Student: The target is an iron-sulfur cluster assembly protein from Pseudomonadaceae: MAVPNELARQAETALAEWIDPLLGRDLLSIGAITKLEAFTFRLFVDVELGFPAASHAPLLTRELERHLLTRTQAKAVKVSVSWTVNAVNAGDWLANCGNDSQG

The starting antibody Fv is: VH: QVQLVQSGAEVKKPGSSVKVSCKASGGTSSIESISWVRQAPGQGLEWMGWISMKRNGANYAQKFQGRVIITADESSNTAYMELNSLKSEDTAVYYCAKRTRIPDQGGGRSSVYLLNIWGQGTMVTVSS VL: DIVLTQTPLSLPVSLGDQASISCRSSQSSGGLQSRSSIHWYLQKPGQSPKLLIYKVSNRFSGVPDRFSGSGSGTDFTLKISRVEAEDLGVYFCSQDLSWTETTFGAGTKLELK

The predicted pose of the binder on its target:
């Protein structure tokens, strides 16, 4: 049986493995994961994106929840996606993700 | 500005238990999570565990698993740490600390969780 | 399990000296590189610890610019360019292994000669 600390470690490994199809990067390396919490067999992940993501968020939520359920011992996963937008951060976000995808 | 206020000093006998409270006040947002850290006299800091108030869950350092119970009352913004089967080596100052996310200036690329707000500490003395 | 080794354990100084404190992590994992989770705290005599430096090199709000942090991999350093009386106390490095676990070094006591 997984203890909460081990589940959090499994989740971090799984997050690093999953490449977002829009961003071409894992969410950990771009700093989009703002919270990761594990309790017994429950796993909670908060994602904050730097661009308006209303159209991408459902895909991200569904695929990441499925990935975490498959790759960890979690029995319940809740992924919550939000975003912030400002002129400085939005430009940097998109440029960095696009450049890394092409590289 | 959030402040963490802890319950007062306690003197306990070996084999008994202690319950230390940590009340958050002075902020407008509820506390999301609290860590507990202790410090024996003349020694370093030792992490004991933490609680998420919104997720209704606690995690413990392996050393304290089975002896420590961390709980919270969301309505009063108060966390509690109970340590059972006290021994003389449990004599220490017990701190609560708020975990806080600190965004990087200029659109940082990573989440940072810090222990940036600490309670004043609660001295627990275990002596026969 | 991560062990943080601080050196020296005691650092006697005169006011105005430069000071350098080292923190070595027993583990150089990809998780550490992706998140840069080394932080520094100061505990002044009779007080609770206070955050100084987060993510290796970022000064927390209100921390004077005479404090600087550096390092990578397993080796990290806190420097004080000109020690003042208010800087005396015990310095702890810390590291997060998972999003909730925290480990502390044993501390370095900065004290007057």
């Amino acid at each position: 049986m997984a203890v909460p600390n081990e589940l959090a470690r499994q989740a971090e490994t799984a997050l690093a493995e999953w490449i977002d199809p829009l961003l071409g990067r894992d969410l950990l390396s771009i700093g989009a994961i703002t919270k990761l919490e594990a309790f017994t067999f429950r796993l909670f992940v908060d994602v904050e994106l730097g661009f308006p993501a209303a159209s991408h968020a459902p895909l991200l939520t569904r695929e990441l929840e499925r990935h975490l359920l498959t790759r960890t011992q979690a029995k319940a996963v809740k992924v919550s996606v939000s975003w912030t937008v400002n002129a400085v951060n939005a430009g940097d976000w998109l440029a960095n993700c696009g450049n890394d995808s092409q590289g | 500005q959030v402040q963490l206020v802890q319950s007062g000093a306690e003197v306990k006998k070996p084999g008994s238990s202690v319950k230390v409270s940590c009340k958050a006040s002075g902020g407008t947002s509820s506390i999301e999570s609290i860590s507990w850290v202790r410090q024996a006299p003349g020694q370093g800091l030792e992490w004991m565990g933490w609680i998420s108030m919104k997720r209704n869950g606690a995690n413990y350092a392996q050393k304290f698993q089975g002896r420590v119970i961390i709980t919270a009352d969301e309505s009063s913004n108060t966390a509690y740490m109970e340590l059972n089967s006290l021994k003389s080596e449990d004599t220490a100052v017990y701190y609560c600390a708020k975990r806080t996310r600190i965004p990087d200036q200029g659109g940082g690329r990573s989440s940072v969780y810090l222990l940036n707000i600490w309670g004043q500490g609660t001295m627990v003395t275990v002596s026969s | 399990d991560i062990v943080l080794t601080q050196t020296p354990l005691s650092l006697p100084v005169s006011l105005g000296d430069q000071a350098s404190i080292s923190c070595r992590s027993s583990q150089s994992s990809g998780g550490l590189q992706s998140r840069s989770s080394i932080h520094w705290y100061l505990q002044k005599p009779g007080q609770s610890p206070k955050l100084l430096i987060y993510k290796v090199s970022n000064r927390f709000s209100g921390v004077p610019d005479r404090f600087s942090g550096s390092g990578s991999g397993t080796d990290f350093t806190l420097k004080i360019s000109r020690v003042e009386a208010e800087d005396l106390g015990v310095y702890f490095c810390s590291q997060d292994l998972s999003w909730t676990e925290t480990t502390f070094g044993a501390g370095t006591k900065l004290e007057l000669k």

Tutor: Every structure and every effect on binding here is a computational prediction, not a measurement.

Student: Numbering each chain sequentially, would VH Glu32Asp/VH Ser52Thr/VL Ser98Asn help or hurt the interaction?

Tutor: Hurt, by prediction. At the start, VH Glu32 forms a salt bridge with target Lys35, VH Ser52 rests against target Phe39, and VL Ser98 has no steady partner. The mutant cannot be placed reliably, and no single swap can be blamed. The start remains the working design.

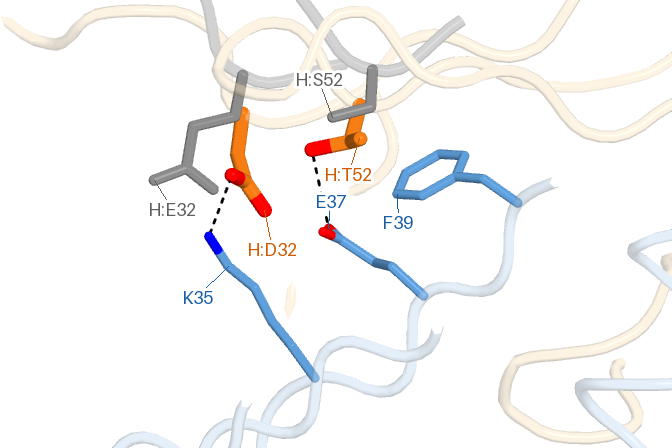
VH Ser52Thr and Glu32Asp near target Lys35, Glu37 and Phe39, with old side chains gray, new ones orange and target residues blue. Here and below, any dashes link polar atoms that lie close in one sampled model; only those that persist from model to model count as bonds in the text.

Student: What verdict would you give VH Ser52Lys?

Tutor: Strongly unfavourable; predicted binding falls a long way. Serine's contact with target Phe39 gives way to an uncertain pose. This spot in CDR-H2 may have little room for a long, charged side chain. Serine stays.

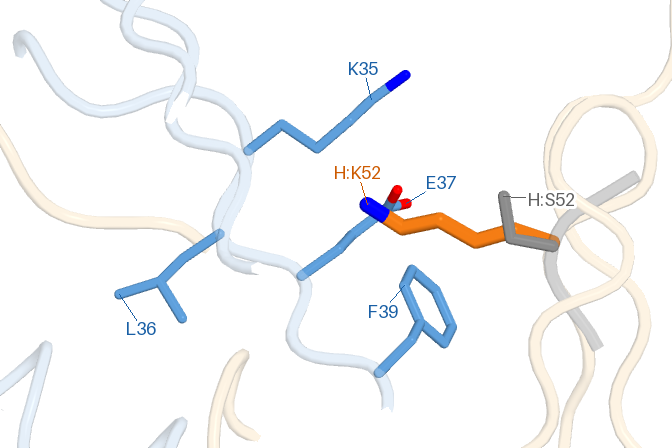
VH Ser52Lys laid onto the earlier pose, with target Lys35, Leu36, Glu37 and Phe39.

Student: With VH Ser110Leu, does the binder become less sticky?

Tutor: No, it is predicted to be about equally sticky. This CDR-H3 serine grazes target Gly31, and leucine only brushes that residue and Ile33. As the pose shifts, VH Arg109 settles against target Gly31 while VH Arg101 leaves target Thr34. The leucine probably buries too little surface to matter, and it is not kept.

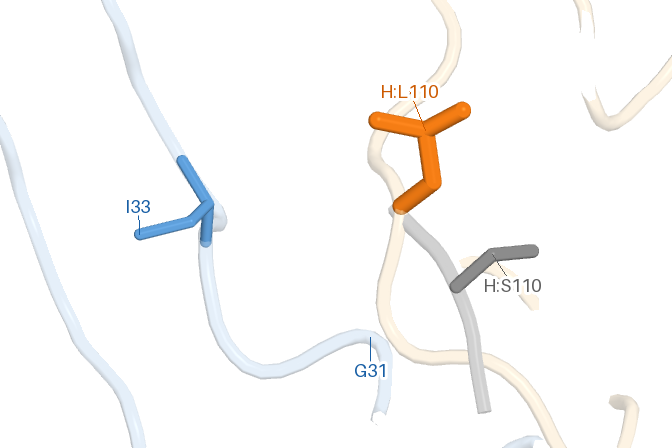
VH Ser110Leu with target Gly31 and Ile33.

Student: Is VH Asn59Ile a gain, a loss or neutral?

Tutor: A predicted loss. This CDR-H2 asparagine lies against target Pro4 and hydrogen-bonds to the backbone of target Ala38. Isoleucine's side chain cannot make that bond, which may be why the mutant has no dependable pose. Asparagine stays.

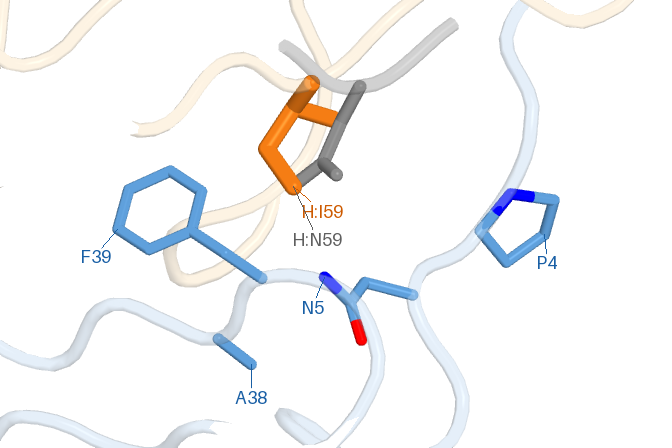
VH Asn59Ile with target Pro4, Asn5, Ala38 and Phe39.

Student: Does VH Arg55Tyr/Gly57Ala/Gly108Pro help or hurt?

Tutor: It is predicted to hurt. VH Arg55 pairs with target Glu37 and lies against the rings of Phe39 and Phe44. VH Gly57 skims target Phe39 and Arg42, while VH Gly108 has no lasting contact. The mutant's placement is uncertain. Losing arginine's charge is a plausible cause, but replacing the glycines could also strain the loops. All three swaps are dropped.

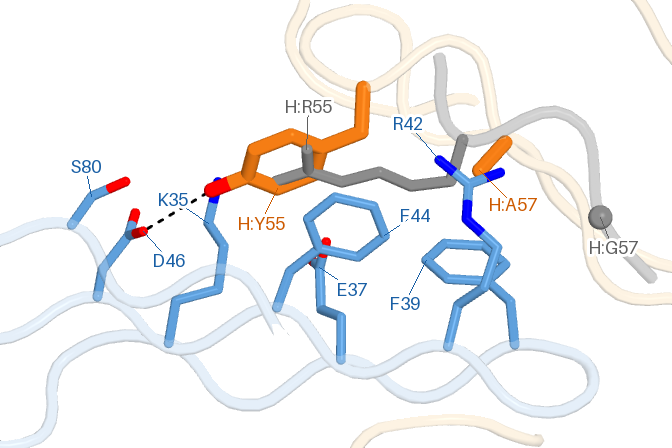
VH Arg55Tyr and Gly57Ala with target residues including Glu37, Phe39, Arg42 and Phe44.

Student: Would VH Asn56Asp help or hurt the interaction?

Tutor: Neither, really, in the prediction. Asparagine only just reaches target Arg42; with aspartate there is a backbone hydrogen bond to it, but no salt bridge. The pose shifts and VL Glu101 loses its hydrogen bond to target Asn5, so the changes may cancel. The working design is unchanged.

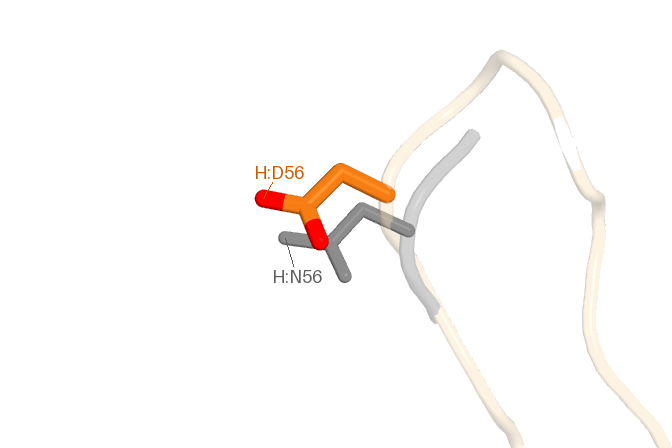
VH Asn56Asp, with no target residue close enough to draw.

Student: What is your verdict on VL Ser34Ala?

Tutor: Favourable; predicted binding goes up. Neither residue makes a steady target contact from this CDR-L1 position. The pose moves, bringing VL Trp99 against target Thr34, while VH Arg101 loses its packing on that threonine and VL Glu101 its packing on target Asn5. The benefit looks indirect, perhaps through loop shape. This becomes the working design.

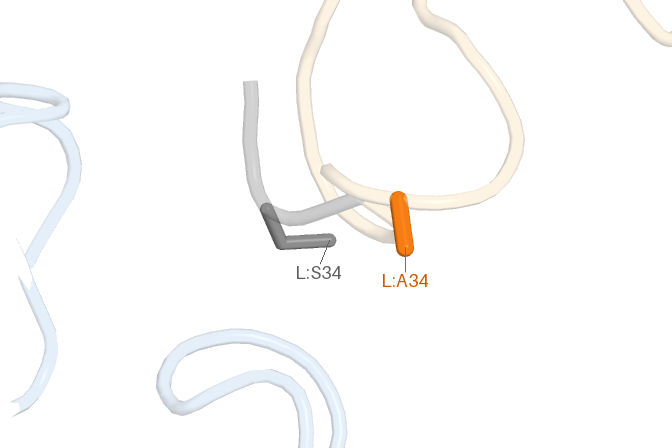
VL Ser34Ala, with the old binder laid onto the new pose and no target residue close enough to draw.

Student: Does VH Gly57Asp make the binder less sticky?

Tutor: Yes, less sticky by prediction. Where glycine hardly meets target Phe39 and Arg42, aspartate presses on the ring and forms a salt bridge with the arginine. But the pose shifts: VH Arg55 loses a backbone hydrogen bond to target Arg42, VH Tyr113 comes off target Lys35, and VL Trp99 off target Thr34. The new charge pair seems to cost more than it brings, so glycine stays.

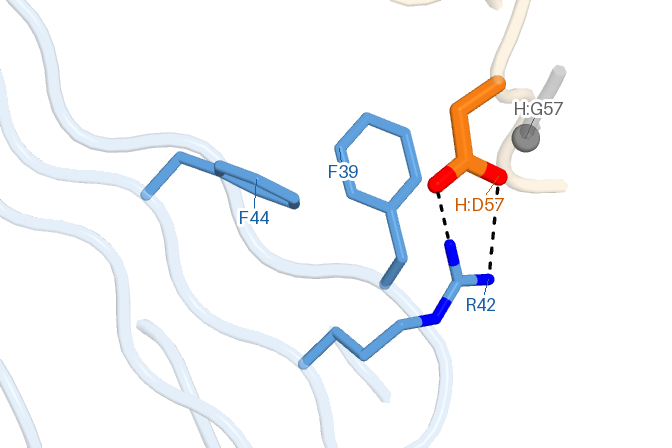
VH Gly57Asp with target Phe39, Arg42 and Phe44.

Student: How would you label VH Arg109Phe: gain, loss or neutral?

Tutor: A computed loss. In CDR-H3, arginine sits against target Gly31, whereas phenylalanine lies on target Glu12 and Leu28. In the shifted pose, VH Ser110 takes over at target Gly31 and VH Tyr113 packs against target Thr34. These contacts don't explain the drop, though a ring may suit the acidic Glu12 poorly. Arginine stays.

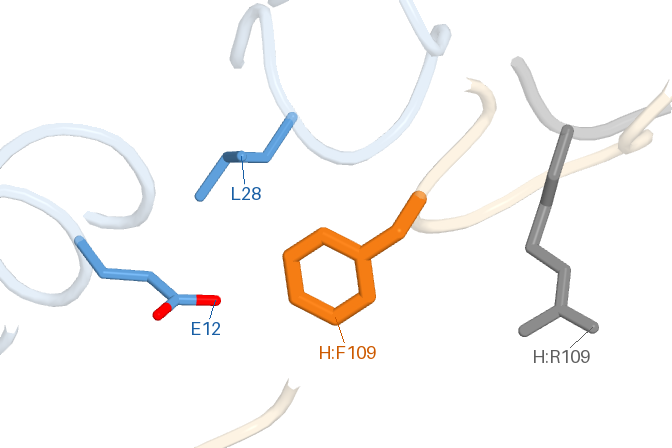
VH Arg109Phe with target Glu12 and Leu28, the old binder laid onto the new pose.

Student: Does VH Ala58Ser help or hurt?

Tutor: It is predicted to help. Alanine and serine both make only glancing contact with target Phe39 from CDR-H2, so the contacts offer no explanation. The swap joins VL Ser34Ala in the working design.

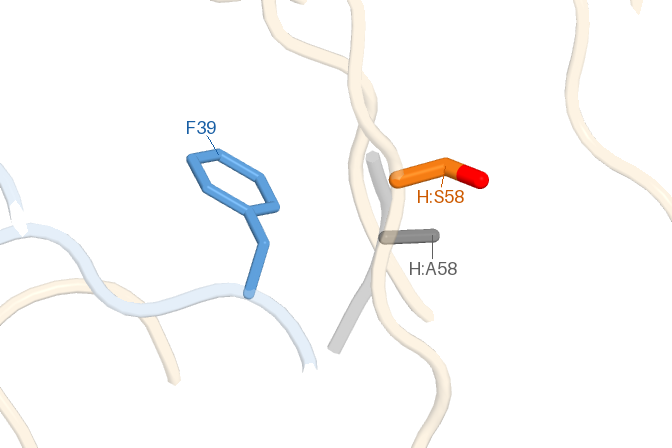
VH Ala58Ser with target Phe39.

Student: Would VH Arg101Lys help or hurt the interaction?

Tutor: Neither, as modelled. Lysine preserves this CDR-H3 position's salt bridge to target Glu48, suggesting that either positive side chain serves. Elsewhere, VH Glu32 loses its bridge to target Lys35, and VH Arg55 comes near the like-charged target Lys78. Arginine is retained.

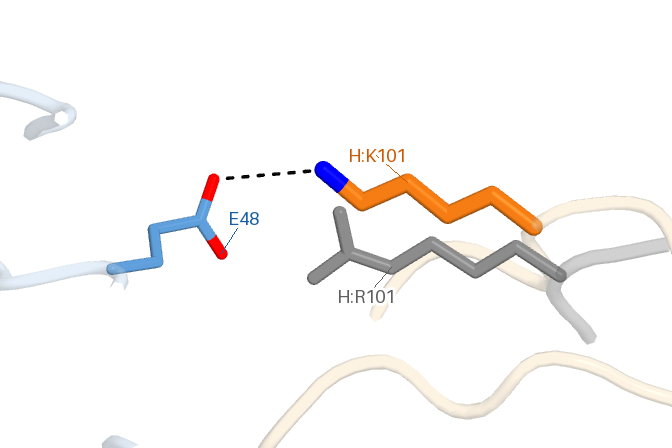
VH Arg101Lys with target Glu48.

Student: What verdict does VH Glu32Ser get?

Tutor: Neutral; predicted binding is about flat. The salt bridge from CDR-H1 to target Lys35 goes, serine finds no steady partner, and the pose shifts. That bridge appears dispensable, perhaps because water competes for both charges. The working design keeps glutamate.

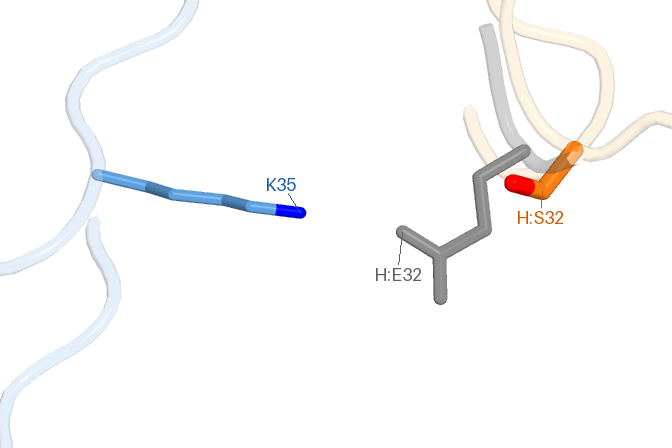
VH Glu32Ser with target Lys35.

Student: With VH Trp50Met/VH Arg109Lys/VL Ala34Gln, is the binder less sticky?

Tutor: No, it is predicted to be stickier. VH Trp50 covers target Glu37 and Phe39; methionine keeps only Phe39. In the current working design, VH Arg109 lies against target Cys97 and Ser101 and hydrogen-bonds to the Cys97 backbone; lysine merely brushes target Gly31. VL Ala34 has a backbone hydrogen bond to target Glu12, while glutamine has no steady contact.

The pose shifts, bringing VL Arg35 against target Glu12, as VH Glu32 parts from target Lys35 and VL Trp99 from target Ile33. With so much lost, the contacts don't readily explain the gain, and no swap can be credited alone. All three enter the working design.

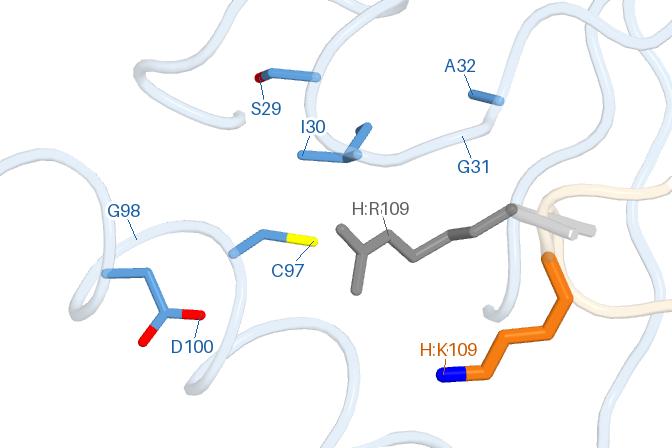
VH Arg109Lys with target residues including Gly31, Cys97 and Asp100.

Student: Is VL Trp99Ile a gain, a loss or neutral?

Tutor: A large predicted loss. This CDR-L3 tryptophan spreads across the target strand at Thr34, Lys35 and Leu36. With isoleucine, no trustworthy pose emerges. A smaller, branched side chain probably cannot cover the surface that the broad ring does. Tryptophan stays.

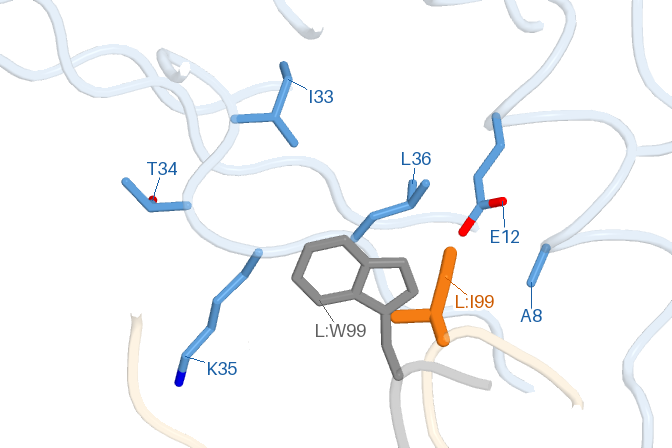
VL Trp99Ile with target residues including Thr34, Lys35 and Leu36.

Student: Does VL Ser98Leu help or hurt?

Tutor: It hurts, by prediction. This CDR-L3 serine now hydrogen-bonds to target Asn5. Leucine instead lies against target Asn5, Ala8 and Glu12, and the pose shifts. Greasy bulk on this largely polar patch seems a poor trade for the hydrogen bond. Serine stays.

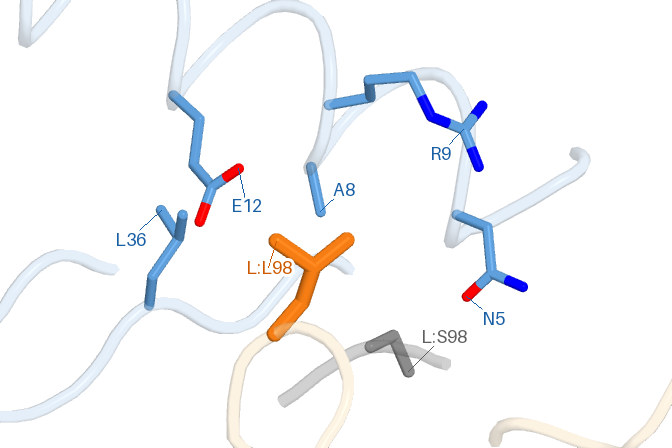
VL Ser98Leu with target Asn5, Ala8, Arg9, Glu12 and Leu36.

Student: Which design is best overall?

Tutor: The one carrying VH Trp50Met/Ala58Ser/Arg109Lys and VL Ser34Gln. It is predicted to bind far better than the start, with a confidently modelled interface: VH: QVQLVQSGAEVKKPGSSVKVSCKASGGTSSIESISWVRQAPGQGLEWMGMISMKRNGSNYAQKFQGRVIITADESSNTAYMELNSLKSEDTAVYYCAKRTRIPDQGGGKSSVYLLNIWGQGTMVTVSS VL: DIVLTQTPLSLPVSLGDQASISCRSSQSSGGLQQRSSIHWYLQKPGQSPKLLIYKVSNRFSGVPDRFSGSGSGTDFTLKISRVEAEDLGVYFCSQDLSWTETTFGAGTKLELK

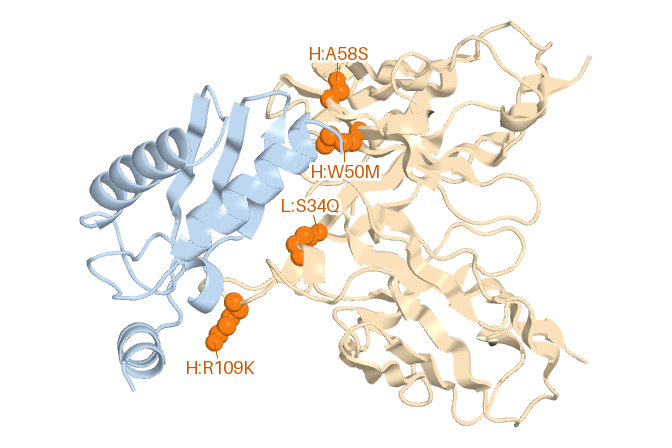
The final complex, with the target pale blue, the binder pale orange and side chains that differ from the start as orange spheres.

Student: What does this target want from a binder?

Tutor: The predictions favor a broad aromatic at VL Trp99, covering target Thr34 to Leu36, with VH Tyr113 also against Lys35. Around target Phe39, they favor small VH Ser52 and Gly57, alongside VH Met50 and Ser58, and a polar VH Asn59 that bonds to the target's Ala38 backbone.

The target's acidic residues take positive partners: VH Arg55 for Glu37 and Asp46, arginine or lysine at VH 101 for Glu48, and VL Arg35 for Glu12, despite the nearby target Arg9. VL Ser98 and Glu101 supply hydrogen bonds to target Asn5, and VL Leu32 rests on target Glu12 and Leu28. Several of these are never swapped alone, so their importance is inferred from the structure.

The predictions argue against lysine at VH 52, aspartate at VH 57, phenylalanine at VH 109, a smaller aliphatic residue at VL 99, and hydrophobic replacements for the hydrogen bonds at VH 59 and VL 98. Extra contacts are no guarantee of better predicted binding, especially when they shift the rest of the interface.